# Editing a minibinder against a Fido domain protein from Nitrosotenuis

The target, a Fido domain-containing protein from Nitrosotenuis: MQEIRYIDRQRIIDINKKIIRLWNARHTDRLESVNVGTDRIDGVLQIVVSAGNDLPFENMIIEKAAYLVGGLAWAQAFSGGNKRTAVLSCSLFLSQNGHRLNIPDDENPQLRQLLYDIQEERSEINRQIIEKIILYITKHISVV

The starting binder, 73 residues long: RRRRRRRAAWRRMTLDEKYQVAIEYAAMTDEEFDAAVDAATADMTPEEREEAEEDAQEDFLDAVELIFPDDRP

Predicted complex (target, then binder):
Amino acid sequence: MQEIRYIDRQRIIDINKKIIRLWNARHTDRLESVNVGTDRIDGVLQIVVSAGNDLPFENMIIEKAAYLVGGLAWAQAFSGGNKRTAVLSCSLFLSQNGHRLNIPDDENPQLRQLLYDIQEERSEINRQIIEKIILYITKHISVV
Amino acid sequence: RRRRRRRAAWRRMTLDEKYQVAIEYAAMTDEEFDAAVDAATADMTPEEREEAEEDAQEDFLDAVELIFPDDRP
């Protein structure tokens, strides 16, 4: 009965464009171009659609969110802001599905490190890191 | 004066509160953002409107950078 509201490619691109546009306004001497690997984004979104479909709704949403944030960070579809775009996209996906990702006041070093770690293996998305991201999201999520 | 109060309110916000504002901004189209700024500044001068728009954009980038300082490829 519950229908999942997915975030689409254009929304992810628009988030990255906002980040780059504002970064460029602040750093006029070091402009970053917007360069989009749409095939890489589409690949991540296909993984997200397939993820967690055998789980109860709450666990399914968390599994999909983990692959969205981890997959976007891993894929590096943009010239810059890949991790920032990944986290905002993940939070928006959760919000569209009735959940809120809370950010602890300790500068969020665990999530930062997980997104750096997932980028280390270039040939495939590391499932062990995805599992750690699932645990992170589970610990910090609430129902809206 | 209004700017000073707005910036003080922003500084009092927790990291989580700032992040949630960034999510709201990220969810807007450019047209929705312009409309929101217009509504919030209806009783302001053009200069005050420009300041409020700049402050909102700066707040977004500041919140994003608090999550990932030095996130450059």

The site combined hydrophobic helical surfaces (the target's Ile19, Leu22, Val87 and Leu88) with basic residues such as Lys18, Arg21, Arg26 and Arg84, and a strand and loop running from Arg100 to Asp105. The binder met it mainly with its second and fourth helices and its C-terminal tail.

All structures and binding effects here are computed estimates, and none has been tested experimentally. Each variant was made from, and compared with, the best design so far.

## V64L

With V64L, in the fourth helix, the binder was predicted to bind more tightly. Valine had packed against the target's Arg84, and leucine kept that contact while reaching Ile19 and Leu88. The longer side chain probably filled hydrophobic space that valine left open. The edit was carried forward.

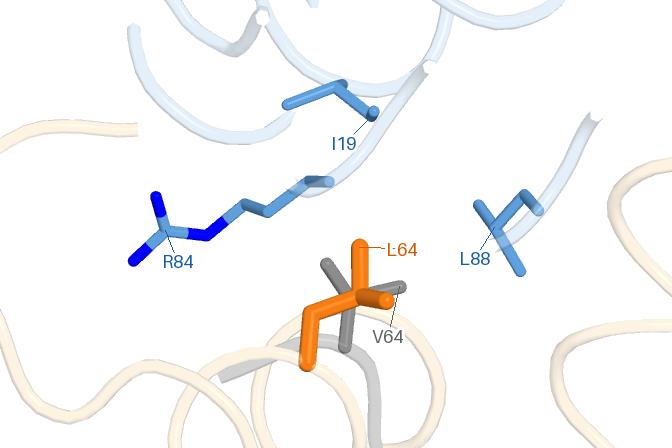
V64L beside the target's Ile19, Arg84 and Leu88, with the old side chain gray, the new one orange and target residues blue. Throughout, dashed lines are the polar contacts of just the one model drawn; a bond that most other predictions lack is treated as absent in the text.

## Q20H

Q20H, in the second helix, weakened predicted binding and was dropped. Like glutamine, histidine packed against the target's Arg100 and hydrogen-bonded to it and to the Leu101 backbone, so the local contacts do not explain the result. Farther away, the binder's Ala26 lost touch with the target's Lys18 and Leu88, possibly reflecting a shift of the helix.

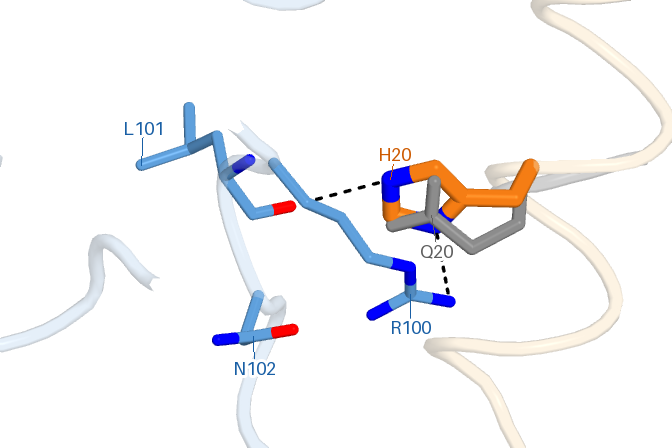
Q20H near the target's Arg100, Leu101 and Asn102.

## Y19F

The Y19F variant was predicted to bind about as tightly as before. Removing the hydroxyl cost hydrogen bonds to the target's Ser91 and Val87 backbone, but the ring still packed against Val87, Ser91 and Ile103. That suggests packing mattered more here than hydrogen bonding. Tyrosine stayed.

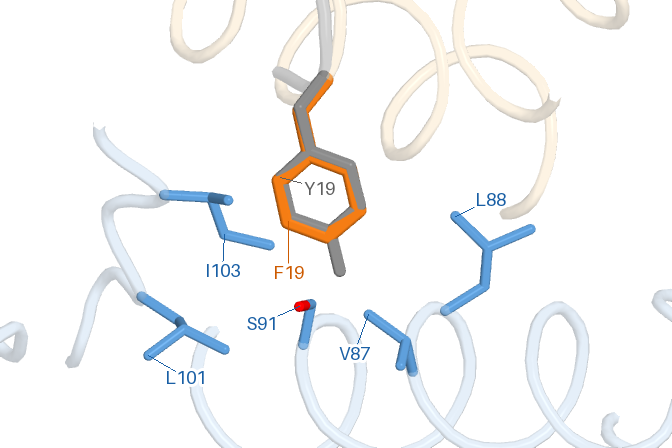
Y19F among the target's Val87, Leu88, Ser91, Leu101 and Ile103.

## F60M/I67F

Together, F60M and I67F gave a binder predicted to bind more weakly. Phe60 had spanned the target's Lys18, Ile19, Leu22 and Leu88, whereas methionine reached only Leu22. Phe67 packed against the target's Ile103 and Asn108 but lost a backbone hydrogen bond to Asn108. Losing the broad ring at 60 is a plausible cause, though the edits were not separated. Neither was kept.

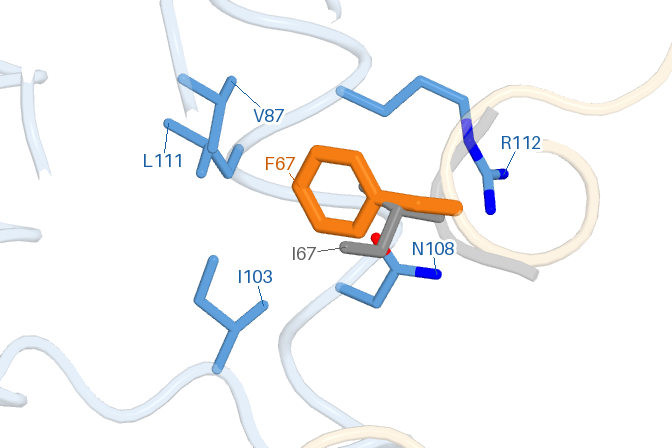
I67F with the target's Val87, Ile103, Asn108, Leu111 and Arg112.

## Y25D/M28Q/R72H

Predicted binding became much weaker with Y25D/M28Q/R72H, and the variant was discarded. Aspartate kept a backbone hydrogen bond to the target's Lys18 but lacked Tyr25's packing against Lys18 and Leu22. Gln28 lost Met28's backbone bond to Lys18, and in the tail His72 gave up Arg72's salt bridge to the target's Glu32. Any of these losses could have contributed.

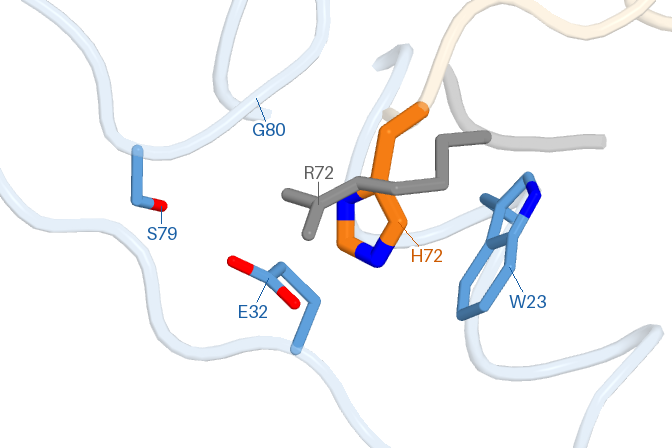
R72H near the target's Trp23, Glu32, Ser79 and Gly80.

## D30L

D30L alone was predicted to make the binder bind much more weakly. Asp30, in the third helix, had formed a salt bridge with the target's Arg21, while leucine found no lasting partner. With no other contact changes, the lost charge pairing is the likeliest explanation. Aspartate was retained.

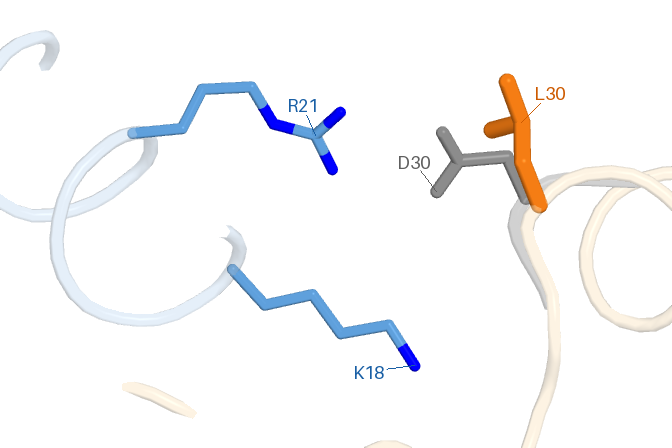
D30L opposite the target's Lys18 and Arg21.

## L15I/F68W

The L15I/F68W pair was predicted to bind far more weakly and was set aside. Leu15 had packed against the target's Asp105 and Asn108 and made a backbone hydrogen bond to Asp105; isoleucine only grazed that loop. Trp68 kept most of Phe68's contacts, exchanging the target's Lys83 for Leu111. Either the earlier branching at 15 or the larger ring at 68 may have fitted poorly.

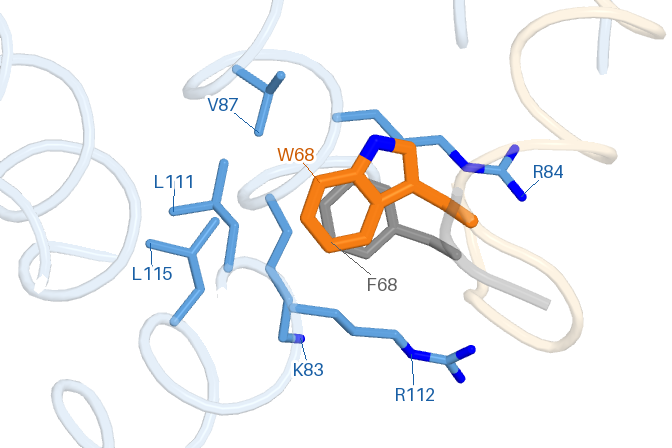
F68W among the target's Lys83, Arg84, Val87, Leu111, Arg112 and Leu115.

## L15H/A26G/F60Y

For L15H/A26G/F60Y, the prediction was much weaker binding. His15 hydrogen-bonded to the target's Asp105 but no longer packed against Asn108. Gly26 lost alanine's contact with the target's Leu88 and its backbone bond to Lys18. Tyr60 kept all of phenylalanine's partners, although its hydroxyl might be costly in such hydrophobic surroundings. The effects could not be separated, and no edit was kept.

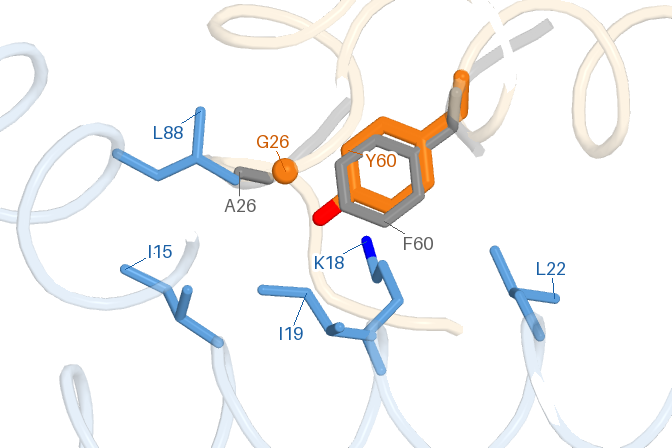
F60Y and A26G beside the target's Ile15, Lys18, Ile19, Leu22 and Leu88.

## D70K

D70K left predicted binding essentially unchanged. Asp70, in the tail, had only brushed the target's Arg84, and lysine made no persistent contact. A charge reversal was probably tolerated because this position contributed little to the interface. The best design so far stood.

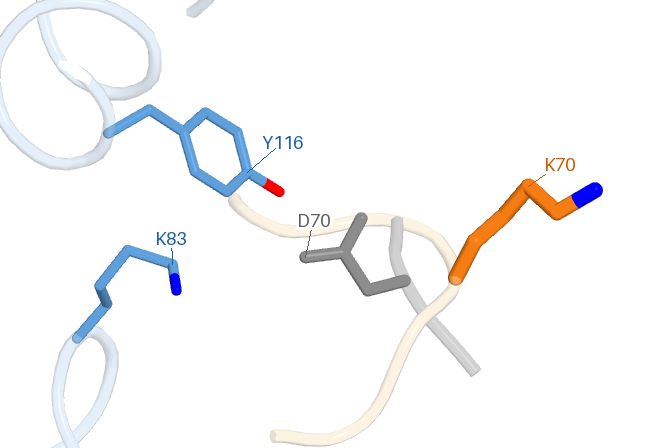
D70K with the target's Lys83 and Tyr116.

## A27M/D30S/E58Q

Combining A27M, D30S and E58Q produced a variant predicted to bind far more weakly. Met27 gained packing against the target's Leu92 and a backbone hydrogen bond to Arg11, both of which alanine had scarcely touched. However, Ser30 and Gln58 gave up the salt bridges to the target's Arg21 and Arg26. Removing those acids may have outweighed the new packing, and the variant was dropped.

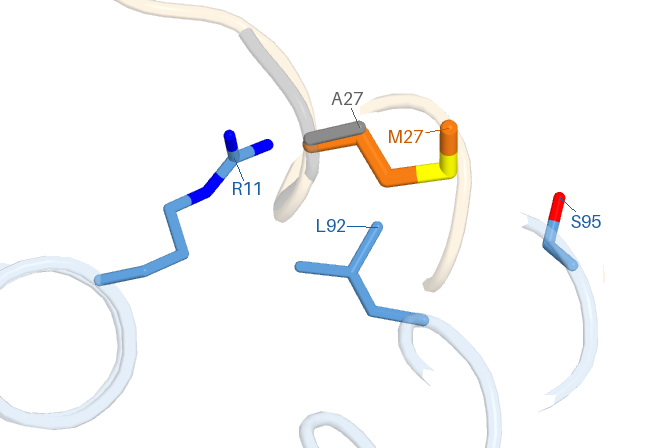
A27M near the target's Arg11, Leu92 and Ser95.

## D30S/E65H

Much weaker binding was also predicted for D30S/E65H. Ser30 again lacked the salt bridge to the target's Arg21, while His65 traded glutamate's bridge to Arg26 for a hydrogen bond to Arg84. The result fits a preference for acids facing these arginines, although the binder's Leu15 also lost contacts. Neither edit went forward.

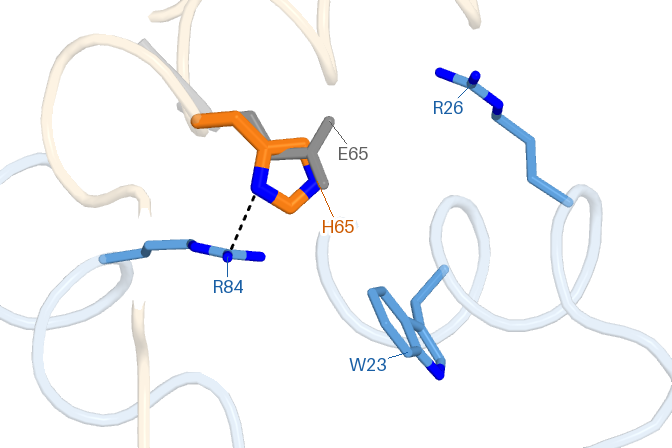
E65H beside the target's Trp23, Arg26 and Arg84.

## Y19V/L61W/D71A

The Y19V/L61W/D71A variant was predicted to bind much more weakly and was not kept. Valine lost tyrosine's contacts with the target's Val87 and Ser91 and hardly reached Ile103. Trp61 added the target's Ile19 and Trp23 to leucine's partners, Leu22 and Arg26, but the binder's Glu58 lost its bridge to Arg26. Position 71 made little contact either way. Since phenylalanine had been tolerated at 19, losing the ring is a reasonable suspect, as is crowding by tryptophan.

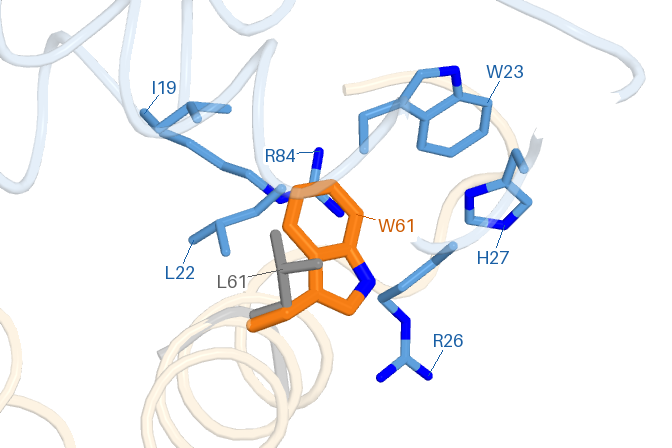
L61W among the target's Ile19, Leu22, Trp23, Arg26, His27 and Arg84.

## Q20N/A27K/P73A

With Q20N/A27K/P73A, predicted binding weakened sharply. The shorter Asn20 hydrogen-bonded to the target's Arg100 but no longer packed against it or reached the Leu101 backbone. Lys27 gained contacts with the target's Leu92 and Ser95, and the terminal Ala73 exchanged proline's contacts with Ile20 and Gly81 for Gly80 and Arg84. The binder's Asp30 also lost its salt bridge, leaving several possible causes. The variant was discarded.

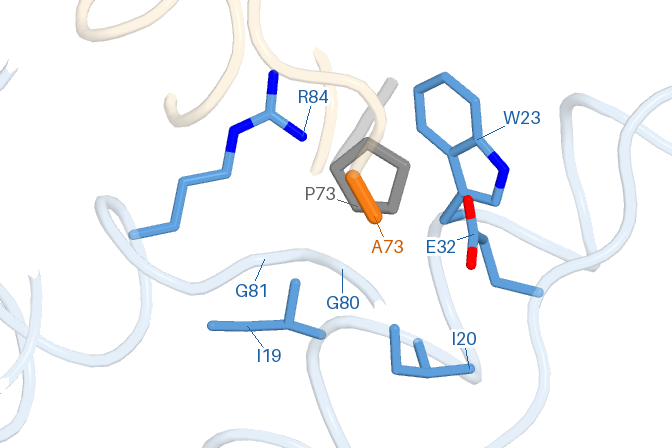
P73A near the target's Ile19, Ile20, Trp23, Glu32, Gly80, Gly81 and Arg84.

## D16N/A27G

D16N/A27G was predicted to bind more tightly and became the best design so far. Asn16, in the second helix, gave up aspartate's salt bridge to the target's Arg100. It kept the hydrogen bond to the Ile103 backbone, added one to Asn102 and packed against Ile103. Gly27, like alanine, made little contact, while the binder's Ile23 now reached the target's Leu92. An amide, able to donate as well as accept hydrogen bonds, may suit this loop, but glycine could also have let the helix settle closer.

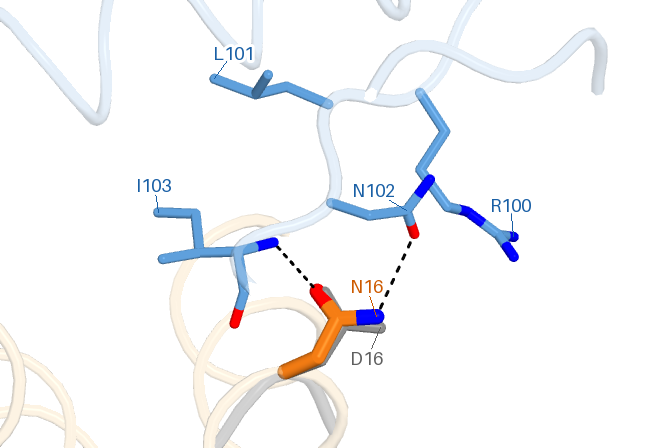
D16N alongside the target's Arg100, Leu101, Asn102 and Ile103.

## I23V/Q57K/E58D

Adding I23V/Q57K/E58D gave a design predicted to bind more tightly still, and all three edits were kept. Each new residue had the same target partners as the old: Val23 packed against Ser91 and Leu92, Lys57 lay against Leu22, and Asp58 held the salt bridge and backbone hydrogen bond to Arg26. The contacts do not explain the gain or single out an edit.

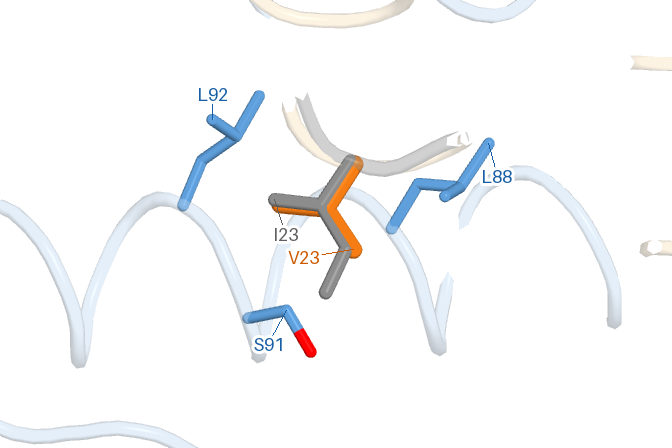
I23V facing the target's Leu88, Ser91 and Leu92.

## A26K/L64M

The A26K/L64M variant was predicted to bind far more weakly, and the model could not place it reliably on the target. Ala26 had packed against the target's Leu88, and Leu64 against Ile19, Arg84 and Leu88. A long, charged lysine might fit badly in alanine's hydrophobic spot, but without a dependable structure that remains a guess, and methionine may have contributed. Both edits were dropped.

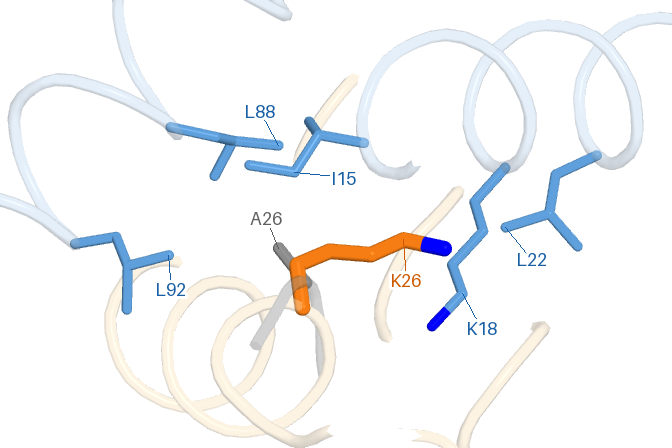
A26K with the target's Ile15, Lys18, Leu22, Leu88 and Leu92.

## The resulting design

The best design overall carried D16N/I23V/A27G/Q57K/E58D/V64L. It was predicted to bind much more tightly than the starting binder, with a confidently modeled interface.

Its sequence: RRRRRRRAAWRRMTLNEKYQVAVEYAGMTDEEFDAAVDAATADMTPEEREEAEEDAKDDFLDALELIFPDDRP

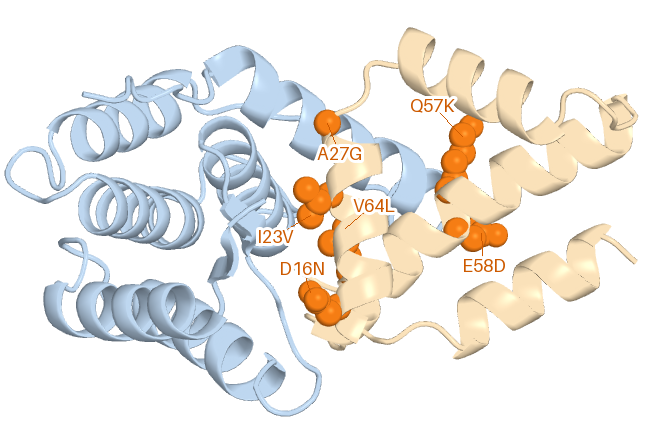
The final complex, with the target pale blue, the binder pale orange and side chains that differ from the start as orange spheres.

## What this target wants from a binder

The predictions favor close hydrophobic packing over the target's Ile19, Leu22 and Leu88. Leucine at binder position 64 has the clearest support, with Phe60, Leu61, Tyr25 and a small Ala26 completing the patch. Nearby, they favor an aromatic ring at 19, with or without a hydroxyl, and retaining Phe68 against the target's Arg84, Val87, Arg112 and Leu115.

Along the target's Arg100 to Asn108 stretch, the favored binder residues were Leu15, Asn16 and Gln20. Acids were favored facing its Arg21 and Arg26, at binder positions 30, 58 and 62, and perhaps 65. Every variant replacing Asp30 was predicted to bind much more weakly, although its salt bridge was not evident in the final model. Not every acid mattered: position 70 tolerated lysine, and the best design had no acid at 16.

The predictions argue against removing the acid at 30 or putting histidine at 20. From combined edits, they more tentatively discourage losing the rings at 19, 25 and 60, using tryptophan at 61 or 68, and placing long side chains at 26 or 27.